Substitutions in a nanobody against a NifU C-terminal domain

The target, a NIF system FeS cluster assembly NifU C-terminal domain-containing protein from Armatimonadota: MLDEVRDAMVEVQAYARSHGGRIELIGVDEKGNVSVRFRGTCRGCPLSEITLRNGIEQRLREWVPGVRSVIRRD

The starting nanobody: DVQLVESGGGVVQPGGSLRLSCVASGYDLSKASVGWYRQAPGKEREKVAHISTVGGTYYADSAKGRFTISRDESKNTVYLQMNSLRPEDTAAYYCRAYDFFTGASYWGQGTLVTVSS

The predicted pose of the binder on its target:
Amino acid sequence: MLDEVRDAMVEVQAYARSHGGRIELIGVDEKGNVSVRFRGTCRGCPLSEITLRNGIEQRLREWVPGVRSVIRRD
Amino acid sequence: DVQLVESGGGVVQPGGSLRLSCVASGYDLSKASVGWYRQAPGKEREKVAHISTVGGTYYADSAKGRFTISRDESKNTVYLQMNSLRPEDTAAYYCRAYDFFTGASYWGQGTLVTVSS
Repeated sequence: MLDEVRDAMVEVQAYARSHGGRIELIGVDEKGNVSVRFRGTCRGCPLSEITLRNGIEQRLREWVPGVRSVIRRD
Repeated sequence: DVQLVESGGGVVQPGGSLRLSCVASGYDLSKASVGWYRQAPGKEREKVAHISTVGGTYYADSAKGRFTISRDESKNTVYLQMNSLRPEDTAAYYCRAYDFFTGASYWGQGTLVTVSS
């Protein structure tokens, strides 16, 4: 699962960049929860972070088997 | 109009090989992550392999070491080479293109693979 999420991060970063942000992958637990940290101009913009997190979660759940959620970490 | 067409399915004996093709029209596959899925009778559809826009690959445990996914961008085509086929590989195989930017999925109609002695 972690390797598949890392591979998908290439497309996720392109998606995030189109929304003015950058994402750091912190980890993936065995239950499919993906922890990320927001960087760049989207950090500190709560509505932009919520919208970006939701879009990333939708894409990862759709594409990577076993992903359940995306969790923002500080 | 976007259309994905799979081909290359058929009947083979255990240990045999098949090469599936997925050709797109109306969409540039180099812009999508492309996956092969299969569904056996009475089972849920499962991802077998995928190839990302930058060439990264994924294989399900059941396919590792036996199946290879590849692209030919000049032909707008993605392949699945299936070697050392087993009866449990019998299924309808579907091609999917997933556009991470738009969130859109495009599916083919499927090609049937039967592995039996």

The site is a helical surface on the target, where acidic Glu4, Asp7, Glu11 and Glu62 lie alongside Arg59 and the large ring of Trp63. The nanobody meets it mainly through its three binding loops, CDR1, CDR2 and CDR3. Numbering runs sequentially along each chain and follows no antibody scheme.

All structures and outcomes here are computed predictions, untested by experiment. Each variant is made from, and compared with, the best binder so far, called the template.

Q: Could changing glycine 103 to tyrosine, in CDR3, weaken the interaction with the target?

A: Yes, it is predicted to weaken it greatly. Gly103 only grazes target Arg59, and with tyrosine no reliable binding pose emerges. The loop may need glycine's small size or backbone freedom. The starting design remains the template.

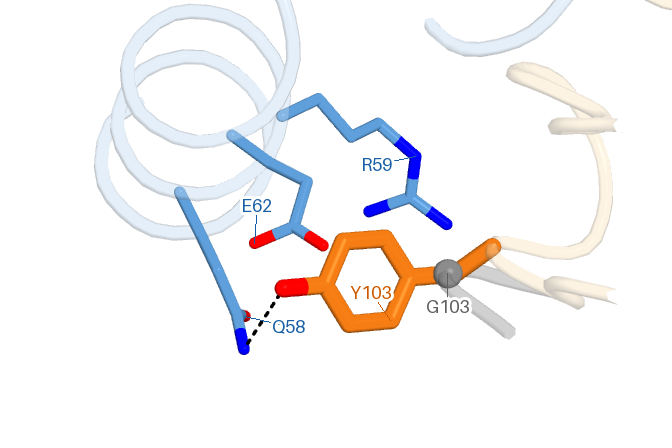
Glycine 103 to tyrosine near target Gln58, Arg59 and Glu62, with the old side chain gray, the new one orange and target residues blue. Dashes in these pictures mark polar contacts in a single prediction; the text follows the consensus of the predictions, so the two can differ.

Q: Does serine 52 to asparagine, in CDR2, improve binding?

A: Yes, an improvement is predicted. Ser52 hardly reaches target Asp7 and Glu11, whereas the longer asparagine rests against Asp7 and hydrogen bonds to its side chain and backbone. Binder His50 trades its hydrogen bond with target Trp63 for one with Asp7, and framework Lys47 gains a salt bridge to target Glu4, though binder Tyr58 leaves target Pro65. Better pairing with these acidic groups probably explains the gain. This variant becomes the template.

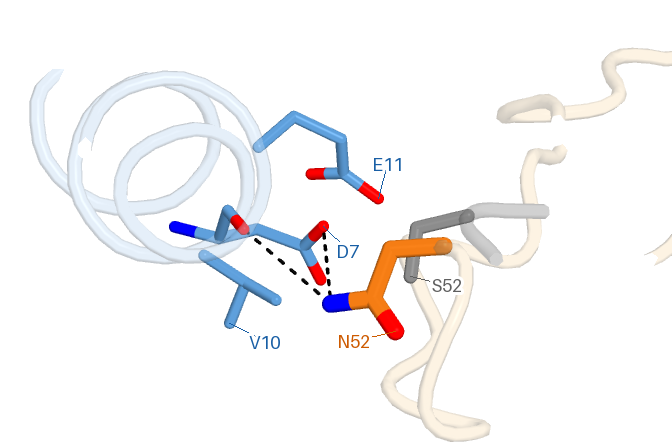
Serine 52 to asparagine, with target Asp7, Val10 and Glu11.

Q: With Asn52 in place, is the glycine 103 to tyrosine variant going to bind worse?

A: Yes, worse by prediction. Where glycine just skims target Arg59, the ring now lies against Gln58, Arg59 and Glu62. Binder His50 also shifts its packing from target Asp7 to Glu4. The added contact does not pay, perhaps because it strains the loop, and Gly103 stays.

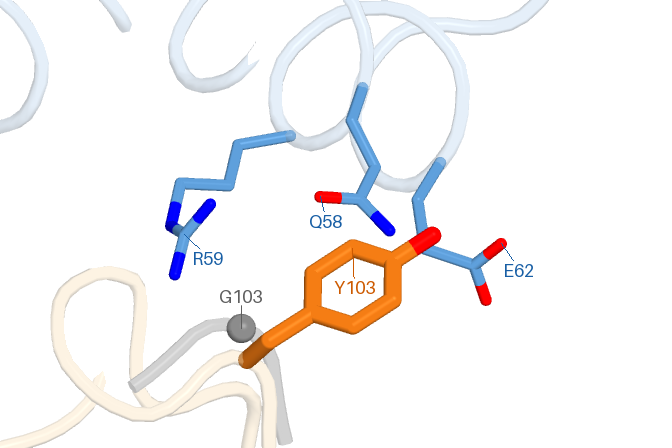
Glycine 103 to tyrosine, with target Gln58, Arg59 and Glu62.

Q: Could tyrosine 98 to phenylalanine, in CDR3, weaken the interaction?

A: Unlikely; predicted binding stays similar. Either ring sits against target Arg59, Glu62 and Trp63, which suggests that the hydroxyl contributes little. The template keeps Tyr98.

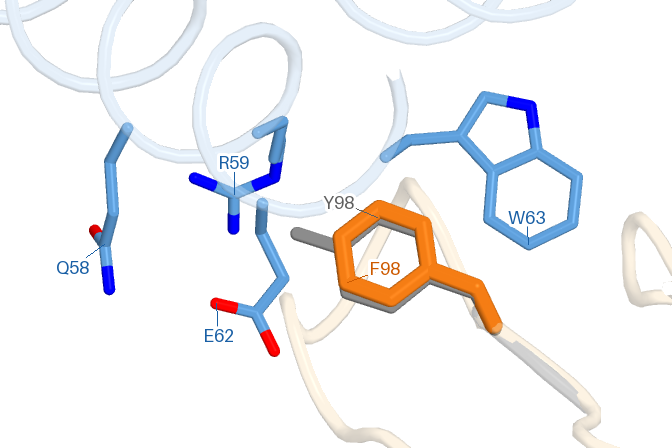
Tyrosine 98 to phenylalanine, with target Gln58, Arg59, Glu62 and Trp63.

Q: Does serine 105 to arginine, in CDR3, represent an improvement in binding?

A: No, it is a predicted regression. Serine has only marginal contact with target Glu62, and arginine forms a salt bridge to it, so the contacts do not explain the loss. Binder Arg96 already pairs with that glutamate, and another long, positive side chain may be unwelcome nearby. The substitution is dropped.

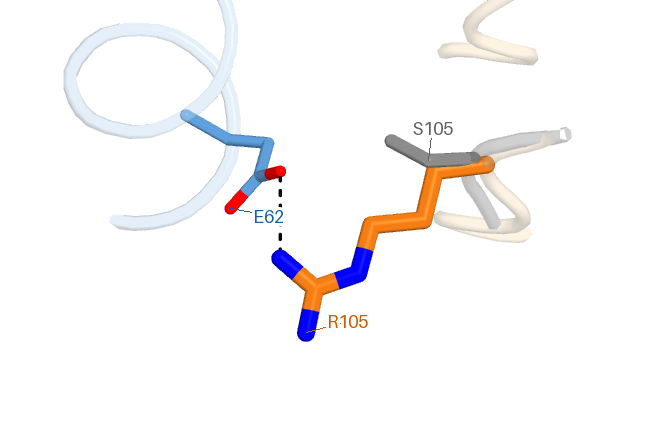
Serine 105 to arginine, with target Glu62.

Q: Is the phenylalanine 100 to valine variant, altered in CDR3, going to bind worse?

A: Yes, it is expected to be far worse. Phe100 presses against target Glu11, Arg59 and Trp63, while its backbone hydrogen bonds to Arg59. With valine, the complex has no dependable arrangement. A short, branched side chain probably cannot fill the space that the ring occupies, and Phe100 is retained.

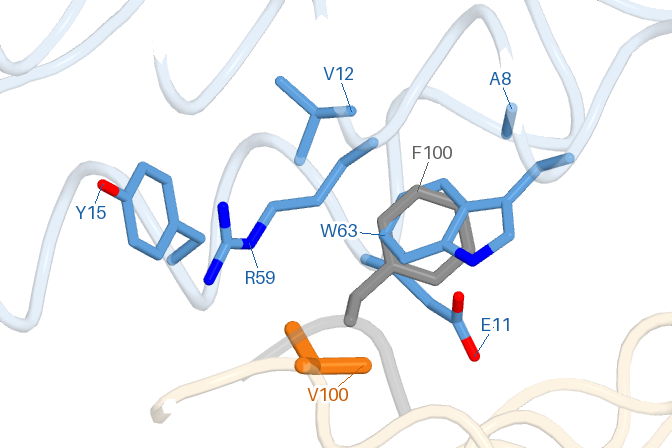
Phenylalanine 100 to valine, with target Ala8, Glu11, Val12, Tyr15, Arg59 and Trp63.

Q: Could threonine 57 to proline in CDR2, together with phenylalanine 100 to tyrosine, weaken the interaction?

A: Yes, a large weakening is predicted. Thr57 brushes target Asp7, while proline makes no lasting contact. Tyr100 keeps the phenylalanine's contacts and adds target Val12. Binder Asn52 gains a hydrogen bond to target Trp63, but binder Ser33 loses its bond to Glu11, and binder His50 no longer packs against Asp7. This variant alone cannot show which substitution is responsible, and neither is kept.

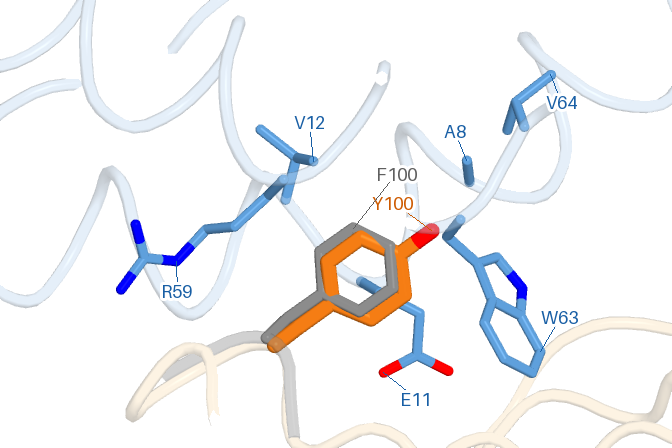
Phenylalanine 100 to tyrosine in the double variant, with target Ala8, Glu11, Val12, Arg59, Trp63 and Val64.

Q: Does phenylalanine 100 to tyrosine improve binding on its own?

A: No, the prediction is a regression. The ring again keeps its contacts and reaches target Val12, so no lost contact accounts for the result. Its hydroxyl may be poorly accommodated in a largely nonpolar space. The loss is smaller than with Pro57 present, suggesting that the proline adds a cost of its own. The template is unchanged.

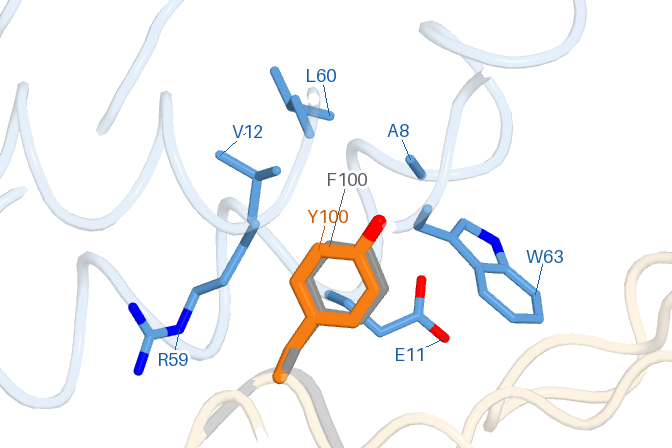
Phenylalanine 100 to tyrosine, with target Ala8, Glu11, Val12, Arg59, Leu60 and Trp63.

Q: Is a CDR3 variant combining arginine 96 to tryptophan and tyrosine 98 to tryptophan going to bind worse?

A: Yes, far worse in the prediction. Arg96 makes a salt bridge with target Glu62, hydrogen bonds to its backbone and leans on Trp63, and Tyr98 covers the same patch. With both tryptophans, no convincing pose is found. Lost charge and added bulk are both plausible causes, but they cannot be separated here. The pair is discarded.

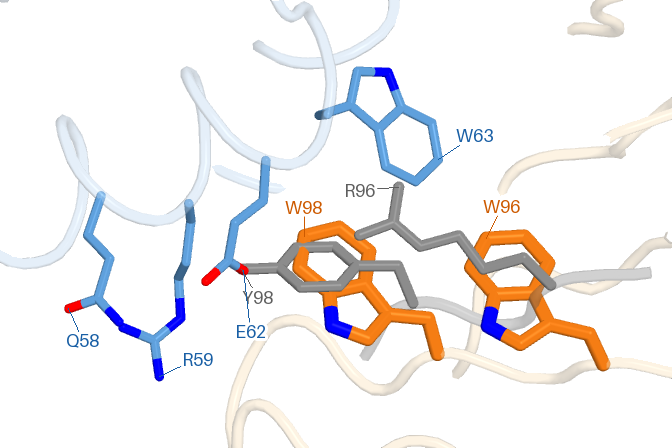
Arginine 96 to tryptophan and tyrosine 98 to tryptophan, with target Gln58, Arg59, Glu62 and Trp63.

Q: Could histidine 50 to aspartate, in CDR2, weaken the interaction?

A: Yes, the predicted weakening is severe. His50 hydrogen bonds to target Asp7 and nestles against it and Trp63. The aspartate variant finds no trustworthy pose, probably because it removes the ring and sets a negative charge beside target Asp7. His50 stays.

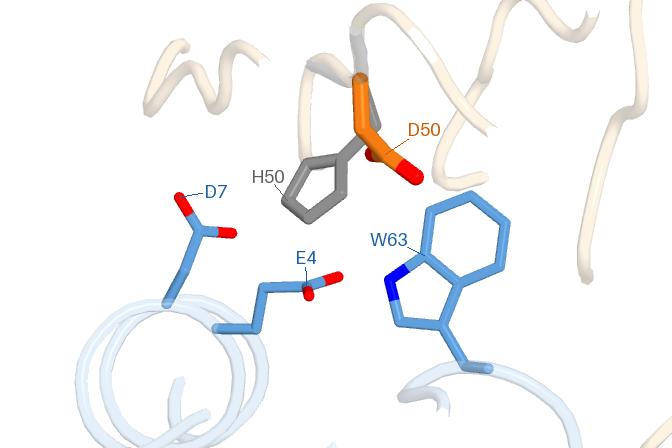
Histidine 50 to aspartate, laid onto the template's pose, with target Glu4, Asp7 and Trp63.

Q: Does glycine 35 to serine, in CDR1, improve binding?

A: No, a large regression is predicted. Gly35 scarcely touches target Trp63. Serine packs against that ring, but binder Arg96 stops doing so. Even a small side chain seems to intrude on the room the tryptophan needs, and the template keeps its glycine.

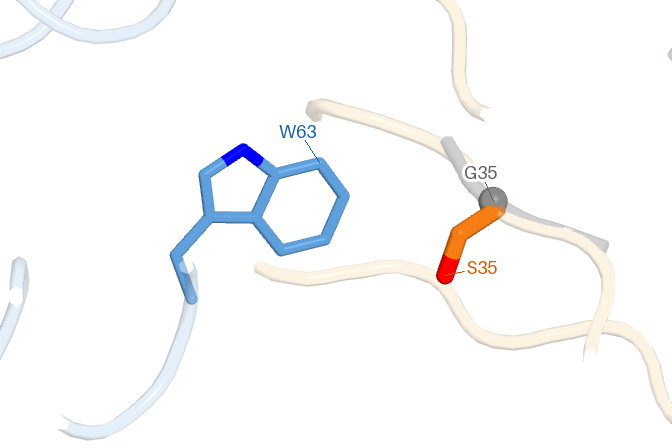
Glycine 35 to serine, with target Trp63.

Q: Is the glycine 35 to phenylalanine variant going to bind worse?

A: Yes, it is modelled as much worse. Glycine's light contact with target Trp63 gives way to a complex with no well-defined pose. Taken with the serine result, this suggests that position 35 is useful for the space it leaves empty. Gly35 remains.

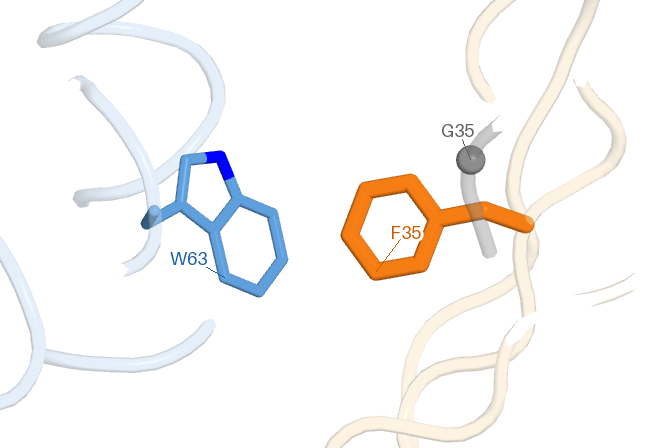
Glycine 35 to phenylalanine, with target Trp63.

Q: Could tyrosine 58 to serine in CDR2, together with tyrosine 98 to threonine, weaken the interaction?

A: Yes, they are predicted to weaken it sharply. Binder Tyr58 rests on target Glu4, and binder Tyr98 on Arg59, Glu62 and Trp63. With small polar residues replacing both rings, no reliable pose remains. Lost packing is a likely cause, though the share of each position is unknown. Neither substitution is carried forward.

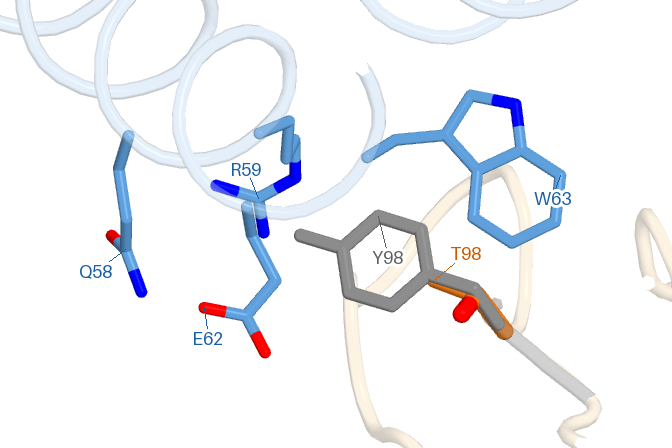
Tyrosine 98 to threonine in the double variant, laid onto the template's pose, with target Gln58, Arg59, Glu62 and Trp63.

Q: Does tyrosine 58 to valine, combined with serine 105 to asparagine, represent an improvement?

A: Yes, predicted binding improves. Val58 packs against target Asp7, where tyrosine lay against Glu4. Asn105 turns serine's faint contact with target Glu62 into a hydrogen bond with packing, while binder Lys47 loses its bond to the backbone of target Trp63. A neutral amide may suit position 105 better than arginine does, but neither substitution is tested alone, so the credit belongs to the pair. Both enter the template.

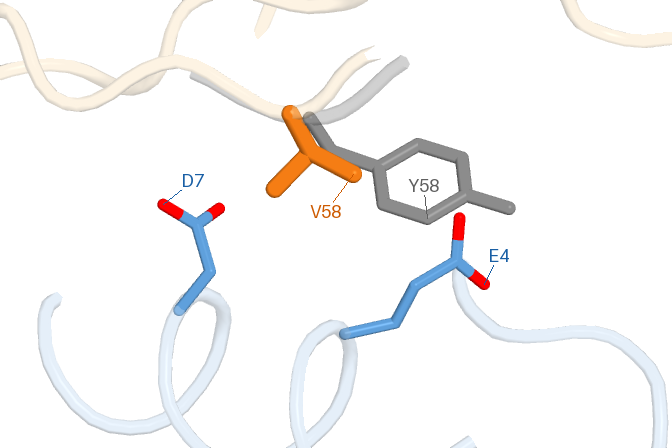
Tyrosine 58 to valine in the double variant, with target Glu4 and Asp7.

Q: On this template, is the glycine 103 to tyrosine variant going to bind worse?

A: Yes, it is computed to be far worse. In place of glycine's glancing contact with target Arg59, tyrosine packs against Gln58 and Arg59 and hydrogen bonds to Gln58. Those contacts do not explain the loss. Tyrosine does poorly on each template, which points to a cost within the loop itself. Gly103 is kept.

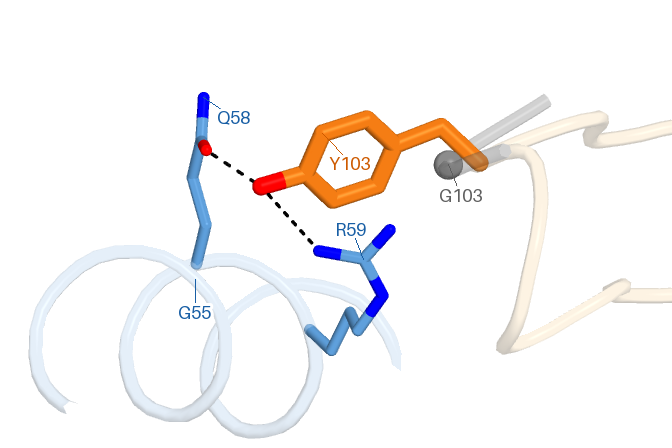
Glycine 103 to tyrosine, with target Gly55, Gln58 and Arg59.

Q: Could serine 33 to asparagine, in CDR1, weaken the interaction?

A: Unlikely; binding is expected to stay about the same. Ser33 hydrogen bonds to target Glu11 and sits against Trp63. Asparagine gives up the bond but packs against both residues, which may compensate. The template retains serine.

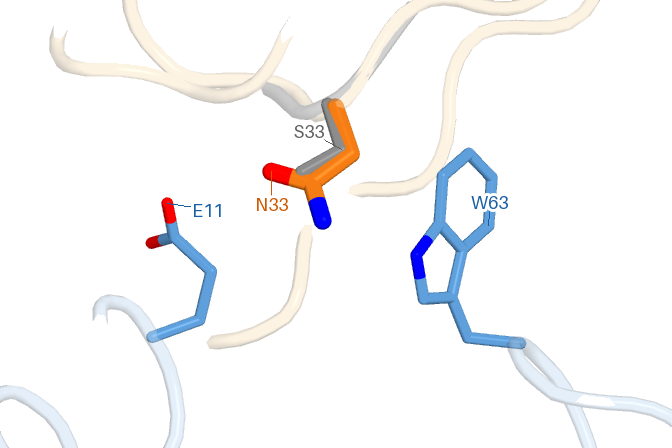
Serine 33 to asparagine, with target Glu11 and Trp63.

Q: Does phenylalanine 101 to isoleucine, in CDR3, improve binding?

A: Yes, the prediction is an improvement. Phe101 lies against target Ala14, Tyr15 and Ser18. Isoleucine lets go of Ser18 but keeps the others, along with the backbone hydrogen bond to target Arg59. Binder Val58 also picks up target Glu4. The compact hydrophobic side chain may fit the helix surface more comfortably, though the contacts do not settle this. Ile101 joins the template.

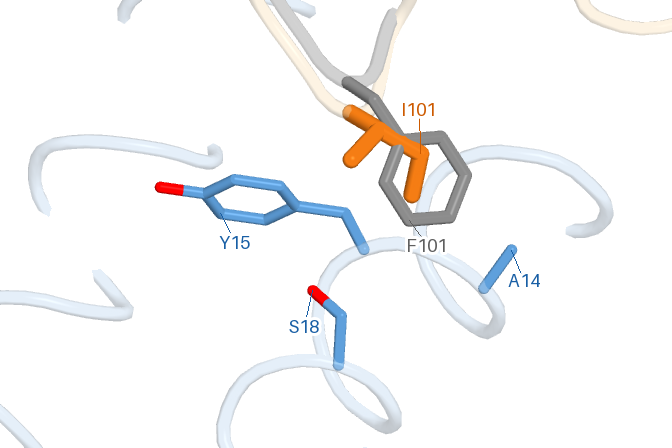
Phenylalanine 101 to isoleucine, with target Ala14, Tyr15 and Ser18.

Q: Is the valine 54 to threonine variant, altered in CDR2, going to bind worse?

A: No, it is predicted to bind about equally. The side chains have nearly the same shape and both touch target Val10, so a hydroxyl appears tolerable here. Val54 stays.

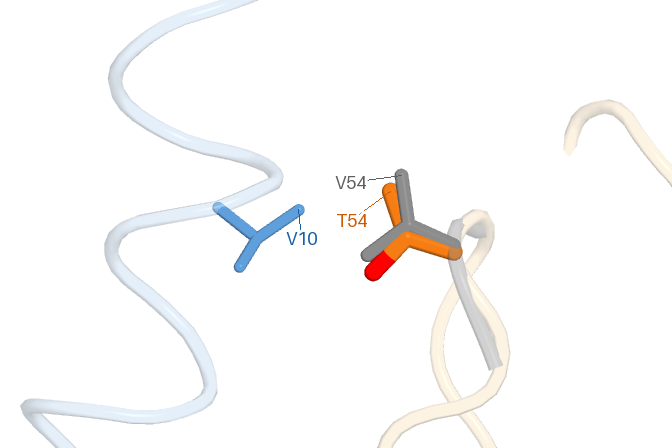
Valine 54 to threonine, with target Val10.

The best design carries serine 52 to asparagine, tyrosine 58 to valine, phenylalanine 101 to isoleucine and serine 105 to asparagine. Its interface is modelled with confidence, and it is predicted to bind far better than the starting nanobody.

Its sequence: DVQLVESGGGVVQPGGSLRLSCVASGYDLSKASVGWYRQAPGKEREKVAHINTVGGTVYADSAKGRFTISRDESKNTVYLQMNSLRPEDTAAYYCRAYDFITGANYWGQGTLVTVSS

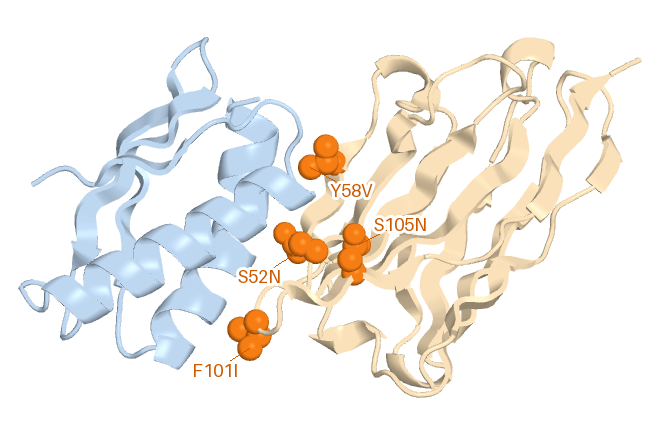
The final complex, with the target pale blue, the binder pale orange and side chains that differ from the start as orange spheres.

The predictions favor a binder that surrounds target Trp63 while leaving it room. That means phenylalanine at binder position 100, an aromatic ring at 98 with or without a hydroxyl, histidine at 50 and glycine at 35. The CDR3 backbone at positions 100 to 102 hydrogen bonds to target Arg59, and isoleucine is preferred to phenylalanine at 101, against target Ala14 and Tyr15.

The target's acidic residues are best met by hydrogen bond donors and well-placed positive charges. Binder His50 and Asn52 serve Asp7, Lys47 serves Glu4, Ser33 and Thr53 serve Glu11, and Arg96 and Asn105 serve Glu62. Asn105 is supported only in combination with Val58, while positions 33 and 54 tolerate the conservative changes tried.

The predictions disfavor side chains at binder position 35, aspartate at 50, valine or tyrosine at 100, tyrosine at 103 and arginine at 105. They also argue against paired tryptophans at 96 and 98, small polar residues at both 58 and 98, and probably proline at 57. On this surface, an added contact, even a salt bridge, is no guarantee of better predicted binding.